# Fitting a nanobody to the helical surface of a DUF6966 protein

A helical surface that mixes oily, polar and charged side chains poses a problem for a binder. Covering the hydrocarbon is favorable, but each polar group buried along with it gives up water and needs a new partner. The target here, a DUF6966 domain-containing protein from the Terrabacteria group, presented such a surface to a 117-residue nanobody. All structures and binding effects described here were computed, and none was measured.

Target sequence: MDYYLQALQTMHYILNSQNDPNAWFENWVKWISKDITDWEFRQNTDHHIRAYGGMGSFNDLPQIRGGNGNYSIIFDLLRSFCYRFAHLYGKVNKPLDELEEEILHDICNADYQPYKVVNEQVTDYLRAGTLLKNIDVIR

Starting nanobody: QVQLVESGGGLVQPGGSLRLSCAASRSLTSLDVAGWYRQAPGKERESVASHELGDALYYADSVKGRFTISRDNAKNTVYLQMNSLKPEDTAVYYCTTYSLRTYELSWGQGTQVTVSS

The predicted pose of the binder on its target:
Amino acid sequence: MDYYLQALQTMHYILNSQNDPNAWFENWVKWISKDITDWEFRQNTDHHIRAYGGMGSFNDLPQIRGGNGNYSIIFDLLRSFCYRFAHLYGKVNKPLDELEEEILHDICNADYQPYKVVNEQVTDYLRAGTLLKNIDVIR
Amino acid sequence: QVQLVESGGGLVQPGGSLRLSCAASRSLTSLDVAGWYRQAPGKERESVASHELGDALYYADSVKGRFTISRDNAKNTVYLQMNSLKPEDTAVYYCTTYSLRTYELSWGQGTQVTVSS
């Protein structure tokens, strides 16, 4: 399973797990659901690209909770990955696996990485194809 | 663990019509996406039509205006009405379903459609 699909599915799972009395996450659950479908069936990223930019965009979500505080950290990493992947896929001449690994490497090796231990676990599970399965054992 | 059984394929002349059916072993209301793929010899598999979240419909550009996807939840069946068939539509057609609760993609065995003059 590629990293983009795992990241989308894991973000979808995290968003669905939120206590959402004001329906703030509901529209984004639907949005990511279409991104998953577009990728699984058509390898298309255009809809995900439209999630970003401006006030009220995917970058302006309410605080994500759960996973003993790790869901917000995991979600931020995955969102950054999906943003970069969606903007580059089909626009650079690289194999899929090489593109995904370069993006993951760049995000995880930034000098200001205060969540290094969590990010390394996410990276390991992405590479194993088991991120969603192990989301709740990340510490 | 959704079992999908396609039917309705066959041989048809150009300009003809066929209706494909896909019976699902689980309620269609518990599945978030139901649709059809096709694969022609020597070609990659392509999404043809799907009934997606919010009753949104997808059609490949090559079939728009000729193919219609529909579903009958009471019969647990997805249909693909194929009109004005062309030789380029010749392929094995697969019923597919996807669950956004389990992230499970399921496929049928396929049904052959052949459009030949």
């Amino acid at each position: 399973m590629d990293y983009y699909l795992q990241a989308l599915q894991t973000m979808h799972y995290i968003l669905n797990s939120q206590n959402d009395p004001n329906a703030w996450f509901e529209n984004w659950v639907k949005w990511i659901s279409k991104d998953i479908t577009d990728w699984e069936f058509r390898q298309n990223t255009d809809h995900h690209i439209r999630a970003y930019g401006g006030m009220g965009s995917f970058n302006d979500l309410p605080q994500i909770r759960g996973g003993n505080g790790n869901y917000s950290i995991i979600f931020d990493l995955l969102r950054s990955f999906c943003y970069r992947f969606a903007h580059l896929y089909g626009k650079v001449n690289k194999p899929l696996d090489e593109l995904e690994e370069e993006i993951l490497h760049d995000i995880c090796n930034a000098d200001y990485q205060p969540y290094k231990v969590v990010n390394e676990q996410v990276t390991d599970y992405l590479r194993a194809g088991t991120l969603l399965k192990n989301i709740d054992v990340i510490r | 663990q959704v079992q999908l059984v396609e039917s309705g394929g066959g041989l048809v002349q150009p300009g003809g019509s066929l209706r494909l059916s896909c019976a699902a072993s689980r309620s269609l209301t518990s599945l978030d996406v139901a649709g059809w793929y096709r694969q022609a010899p020597g070609k990659e598999r392509e999404s043809v039509a799907s009934h997606e979240l919010g009753d949104a419909l997808y059609y490949a550009d090559s079939v728009k205006g000729r193919f219609t996807i529909s579903r009958d939840n009471a019969k647990n069946t997805v249909y693909l009405q194929m009109n004005s068939l062309k030789p380029e539509d010749t392929a094995v057609y697969y019923c597919t379903t996807y669950s956004l609760r389990t992230y499970e993609l399921s496929w049928g065995q396929g049904t052959q459609v052949t459009v030949s003059s």

Residues are numbered sequentially along each chain, without an antibody numbering scheme. A script chose the substitutions, and each mutant was made from, and compared with, the best design so far, called the working design.

## CDR3 and its neighbors in CDR1 and CDR2

In the starting model, the nanobody's CDR3 loop lay against the target's Gln9, His12, Ile36 and Phe41. Framework residue Tyr37 packed against that phenylalanine and hydrogen-bonded to its backbone, while CDR2 met the target's Thr37 and Arg42.

The first mutant, Val33Phe/Tyr103His, scored far below the starting design. Val33, in CDR1, had rested against the target's Phe41. Tyr103, in CDR3, had packed against the target's Gln9, His12 and Leu132, with hydrogen bonds to His12 and to the backbone of Gln9 and Tyr13. The mutant could not be placed reliably on the target. Phenylalanine may have crowded Phe41, or histidine may have been too short to replace tyrosine, but the two effects could not be separated.

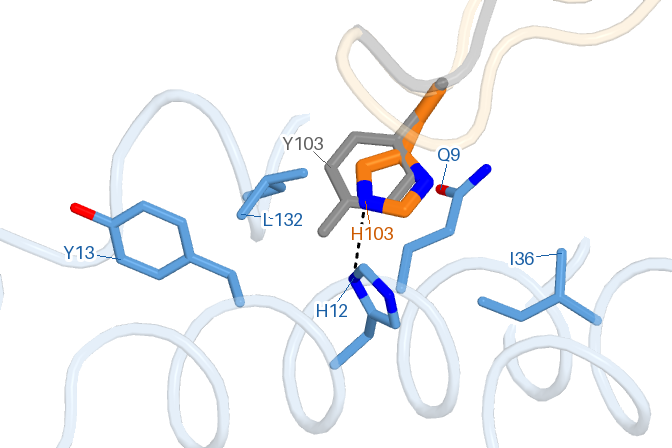
Tyr103His beside target residues Gln9, His12, Tyr13, Ile36 and Leu132, with the old side chain in gray, the new one in orange and the target's residues in blue. The close-ups each come from a single predicted structure, whose polar contacts are dashed; a bond that most other predictions lack is treated as absent in the text.

Ser50Ile/Tyr103Val also scored far below the start. Ser50, in CDR2, had only grazed the target's Arg42, and isoleucine put a larger, nonpolar group beside that charge. Valine at 103 had neither the ring nor the hydroxyl of tyrosine. Either change could explain why no dependable binding mode emerged.

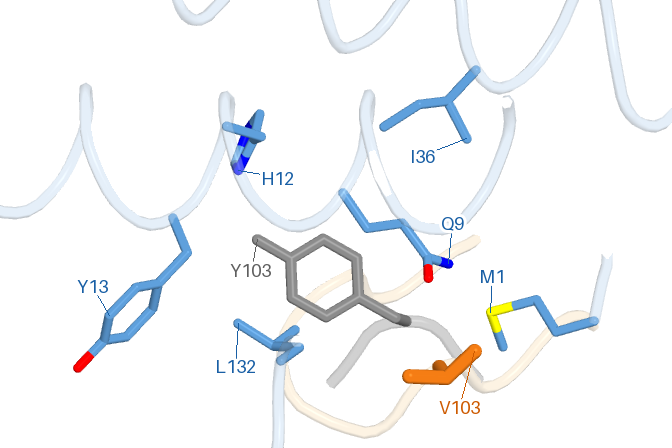
Tyr103Val with the target's Met1, Gln9, His12, Tyr13, Ile36 and Leu132.

Leu105Thr scored about level with the starting design. This CDR3 leucine had packed against the target's Phe41, whereas threonine lay against Glu40 and hydrogen-bonded to it. Elsewhere, the nanobody's Leu53 gained packing with target Ser33, while its Glu52 lost packing with Thr37 and its Tyr98 with Glu40. Gains and losses appeared to cancel, and the substitution was not kept.

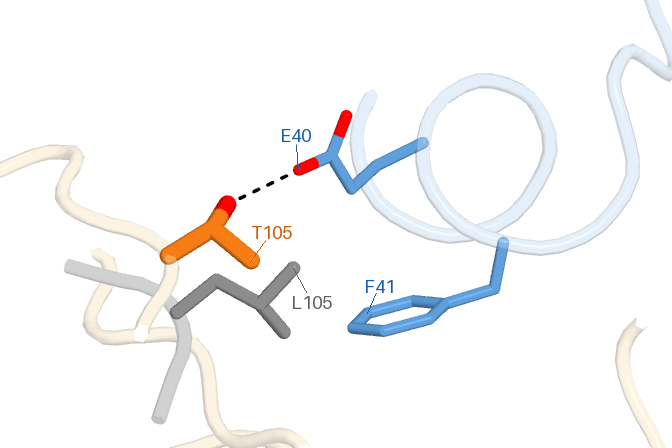
Leu105Thr with the target's Glu40 and Phe41.

## CDR2 around the target's arginine

Leu53Pro/Tyr58Trp scored above the start and became the working design. Leu53 had brushed the target's Ser33, and proline made no lasting contact. Tryptophan at 58 packed against the target's Arg42, as tyrosine had, and the nanobody's Ser50 now formed a hydrogen bond to that arginine. An indole offers a broader face to arginine's flat, charged end, and proline can stiffen a loop. Either may have helped, since neither was tested alone.

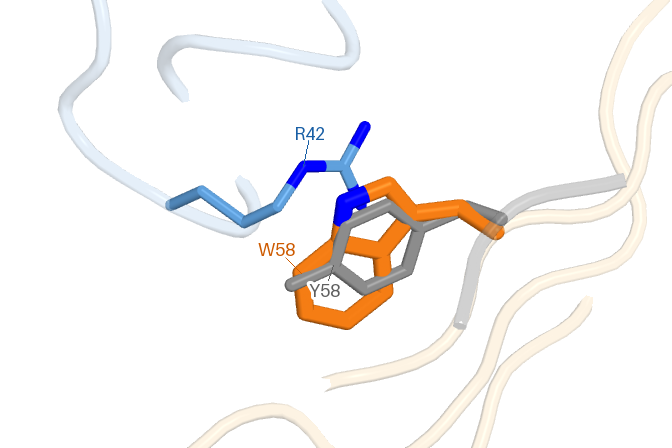
Tyr58Trp with the target's Arg42.

## The patch around the target's His12

Tyr103Ala scored far below the new working design. The tyrosine had packed against the target's Gln9, His12, Tyr13 and Leu132 and hydrogen-bonded to His12 and the Tyr13 backbone. With only a methyl group in its place, the model found no convincing complex. This single substitution showed that the predicted binding depended heavily on the side chain at 103.

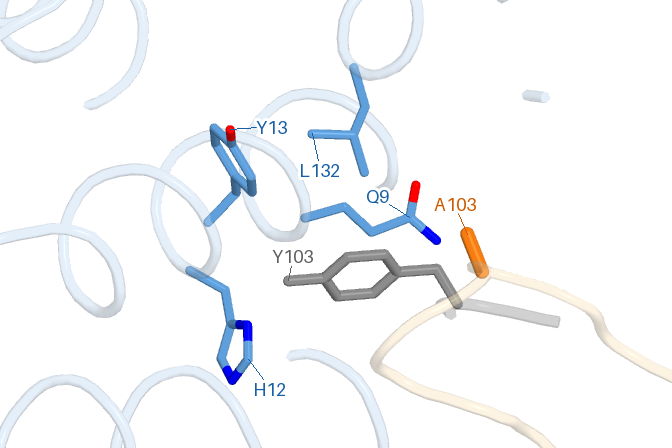
Tyr103Ala with the target's Gln9, His12, Tyr13 and Leu132.

Val33Met/Tyr103Asn likewise fell far below the working design. Val33 had fitted against the target's Thr37 and Phe41, and methionine was longer and more flexible. Asparagine could form hydrogen bonds, but probably lacked the reach and surface to serve tyrosine's partners. The mutant had no reliable placement, and losing the tyrosine may have been enough to cause this, so little was learned about methionine.

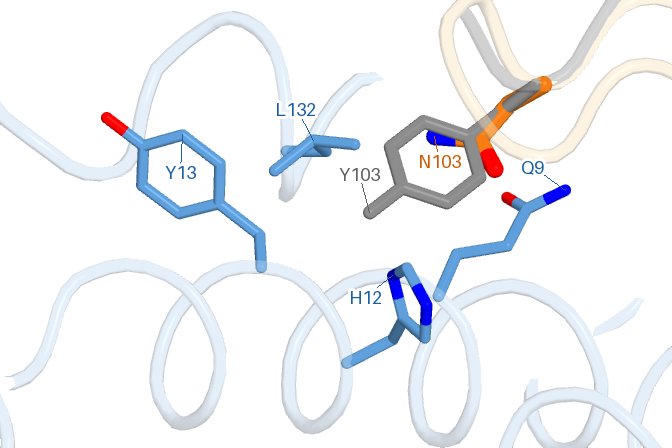
Tyr103Asn with the target's Gln9, His12, Tyr13 and Leu132.

## The salt bridge in CDR2

Glu52Tyr/Trp58Tyr scored far below the working design. Glu52 had packed against the target's Thr37 and formed a salt bridge with Arg42, although it also lay near the like charge of Asp38. Trp58 had covered the same arginine. With both replaced, the docking became uncertain. Tyrosine at 58 had been compatible with the starting complex, so suspicion fell mainly on the lost charge and added bulk at 52, though that change was not isolated.

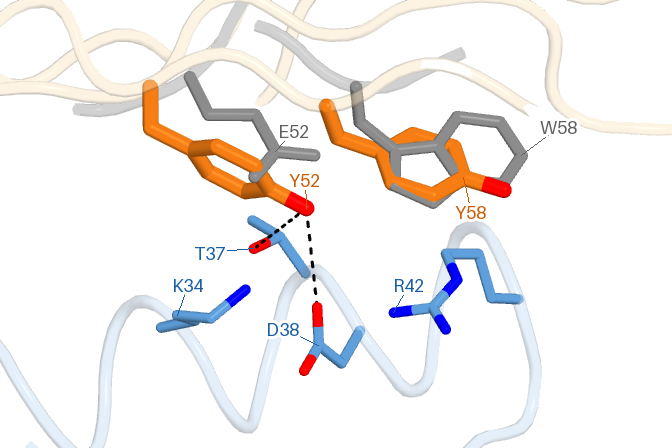
Glu52Tyr/Trp58Tyr with the target's Lys34, Thr37, Asp38 and Arg42.

## CDR3 along the central helix

Leu105Phe scored below the working design. Phenylalanine packed against the target's Phe41 just as leucine had, so the larger ring brought no new partner. The contacts alone did not explain the decline.

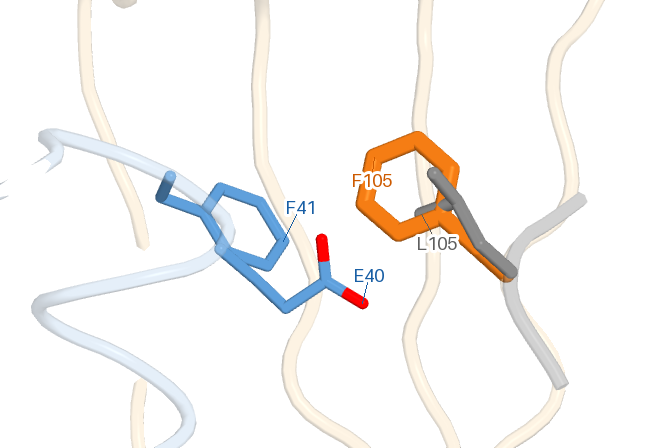
Leu105Phe with the target's Glu40 and Phe41.

With Leu100Trp, the design dropped far below the working design. Leu100, in CDR3, had sat against the target's Ser33 and Ile36, and the tryptophan mutant gave no trustworthy complex. The fused rings may have been too large or wrongly shaped for the space beside the helix.

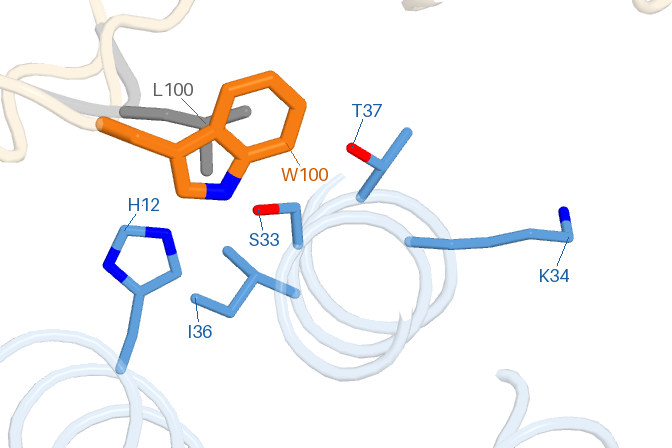
Leu100Trp with the target's His12, Ser33, Lys34, Ile36 and Thr37.

Tyr103Gly also scored far below the working design, and its position on the target was left unresolved. Glycine removed the side chain that had spanned the target's Gln9, His12, Tyr13 and Leu132. It may also have loosened the loop, although the alanine mutant suggested that losing the side chain was sufficient.

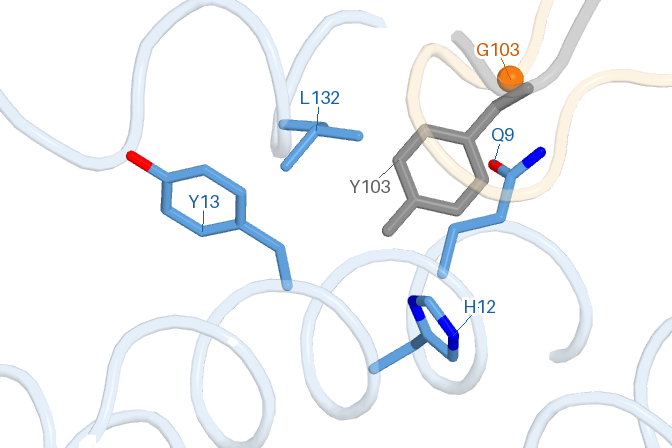
Tyr103Gly with the target's Gln9, His12, Tyr13 and Leu132.

Glu52Asp/Leu100Phe scored above the working design and replaced it. Aspartate kept the packing with the target's Thr37 and the salt bridge to Arg42, but the shorter acid no longer lay close to Asp38. Phenylalanine kept leucine's contacts with target Ser33 and Ile36 and also reached His12, while the nanobody's Tyr98 lost its packing with Glu40. Reduced repulsion and broader packing were both plausible causes, and the credit could not be divided. Position 100 evidently had room for a single aromatic ring.

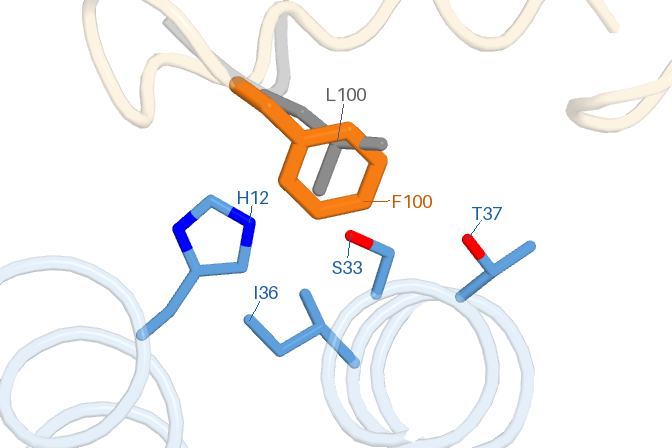
Leu100Phe with the target's His12, Ser33, Ile36 and Thr37.

## The surroundings of the target's Phe41 and Arg42

Leu105Tyr scored far below this updated design. Leucine now packed against both Glu40 and Phe41 of the target, and tyrosine touched the same pair without adding a hydrogen bond. The contacts again offered no explanation, but together with the phenylalanine mutant, the result suggested that a ring fitted poorly here.

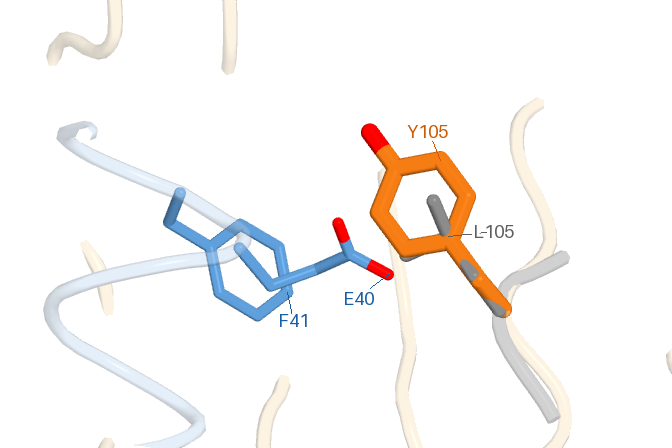
Leu105Tyr with the target's Glu40 and Phe41.

Ser50Arg came out far below the working design as well. The small serine had been hydrogen-bonded to the target's Arg42, and after its replacement no credible binding mode remained. A long, positive side chain next to another arginine probably brought both crowding and repulsion.

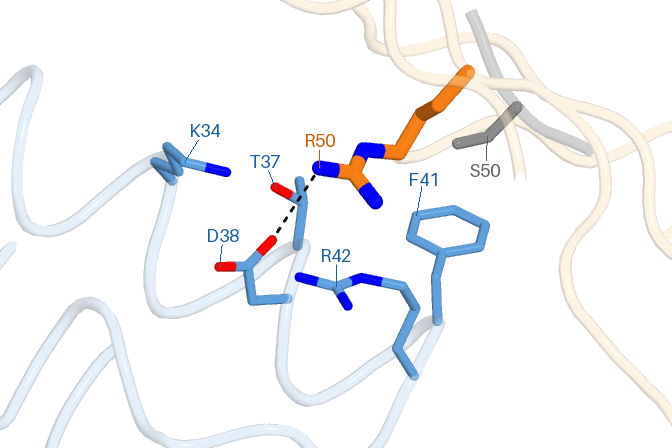
Ser50Arg with the target's Lys34, Thr37, Asp38, Phe41 and Arg42.

Tyr98Arg/Leu105Pro, with both substitutions in CDR3, scored far below the working design. Tyr98 had hydrogen-bonded to the target's Gln9 and packed against Ile36 and Phe41, while Leu105 had covered Glu40 and Phe41. The mutant could not be docked with confidence. Arginine would place a charge against nonpolar surface, and proline could distort the backbone, so either might have been responsible.

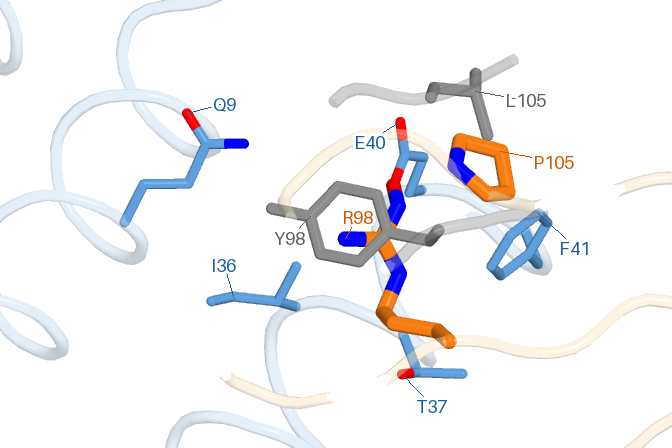
Tyr98Arg/Leu105Pro with the target's Gln9, Ile36, Thr37, Glu40 and Phe41.

## The polar contacts of CDR3

Tyr103Gln scored far below the working design. This mutant did retain a modelled complex, which showed what was missing. Glutamine still touched the target's Gln9 and Leu132, but lost tyrosine's packing with His12 and Tyr13 and its hydrogen bonds to both. A long polar side chain apparently could not stand in for a rigid ring tipped with a hydroxyl.

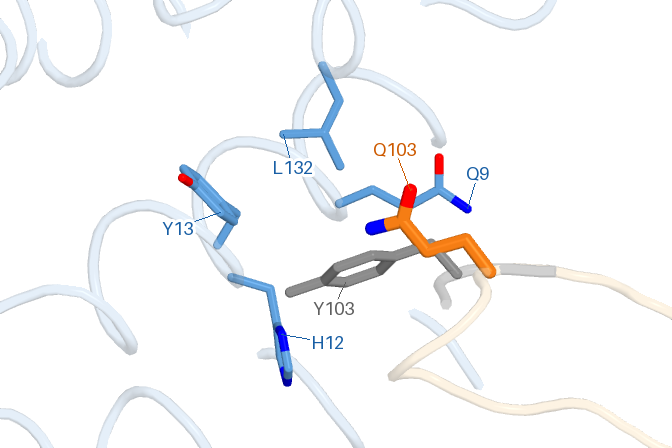
Tyr103Gln with the target's Gln9, His12, Tyr13 and Leu132.

Leu105Thr, tried again in the current background, scored above the working design and was kept. Leucine had only packed against the target's Glu40 and Phe41. Threonine hydrogen-bonded to Glu40 and stayed in contact with Phe41, whereas in the starting background it had gained that bond at the expense of the Phe41 contact. The intervening substitutions may have let its hydroxyl and methyl groups serve both neighbors, a reminder that a neutral change can become useful in another context.

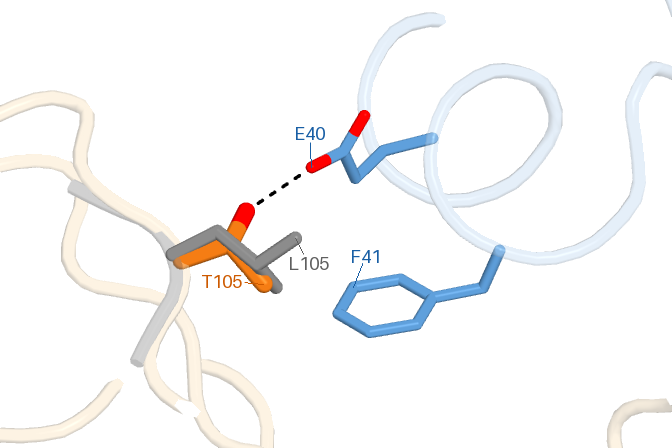
Leu105Thr with the target's Glu40 and Phe41.

## What the target asks of a binder

The best design carried Glu52Asp, Leu53Pro, Tyr58Trp, Leu100Phe and Leu105Thr. It scored far above the start, and its interface was predicted with confidence.

Final nanobody: QVQLVESGGGLVQPGGSLRLSCAASRSLTSLDVAGWYRQAPGKERESVASHDPGDALWYADSVKGRFTISRDNAKNTVYLQMNSLKPEDTAVYYCTTYSFRTYETSWGQGTQVTVSS

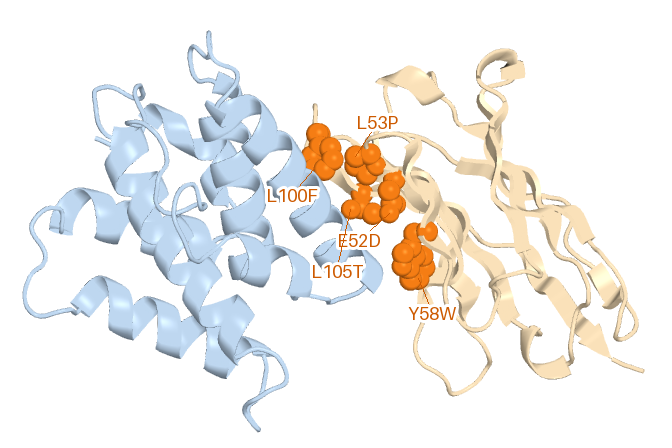
The whole final complex, with the target in pale blue, the nanobody in pale orange and the side chains that differ from the start as orange spheres.

The predictions most clearly favored tyrosine at nanobody position 103, where it combined packing and hydrogen bonds around the target's Gln9, His12, Tyr13 and Leu132. Every mutant lacking it scored far lower. Nearby, the best design used phenylalanine at 100 to cover the target's His12, Ser33 and Ile36, while tryptophan there was strongly disfavored.

The target's Phe41 was surrounded by the nanobody's Val33, Tyr37, Tyr98 and Thr105. The first three were never varied alone, so the case for them rested on their modelled contacts. At 105, the predictions favored a small side chain able to touch Phe41 and donate a hydrogen bond to the target's Glu40, and they disfavored aromatic rings.

Around the target's Arg42, the favored arrangement was a small hydrogen-bonding serine at 50, a short acid at 52 that stayed clear of target Asp38, and a broad aromatic face at 58. Support for the last two, and for proline at 53, came from paired substitutions. Overall, the predictions argued against removing Tyr103, placing a bulky positive residue beside Arg42, or enlarging a side chain without giving it a new partner.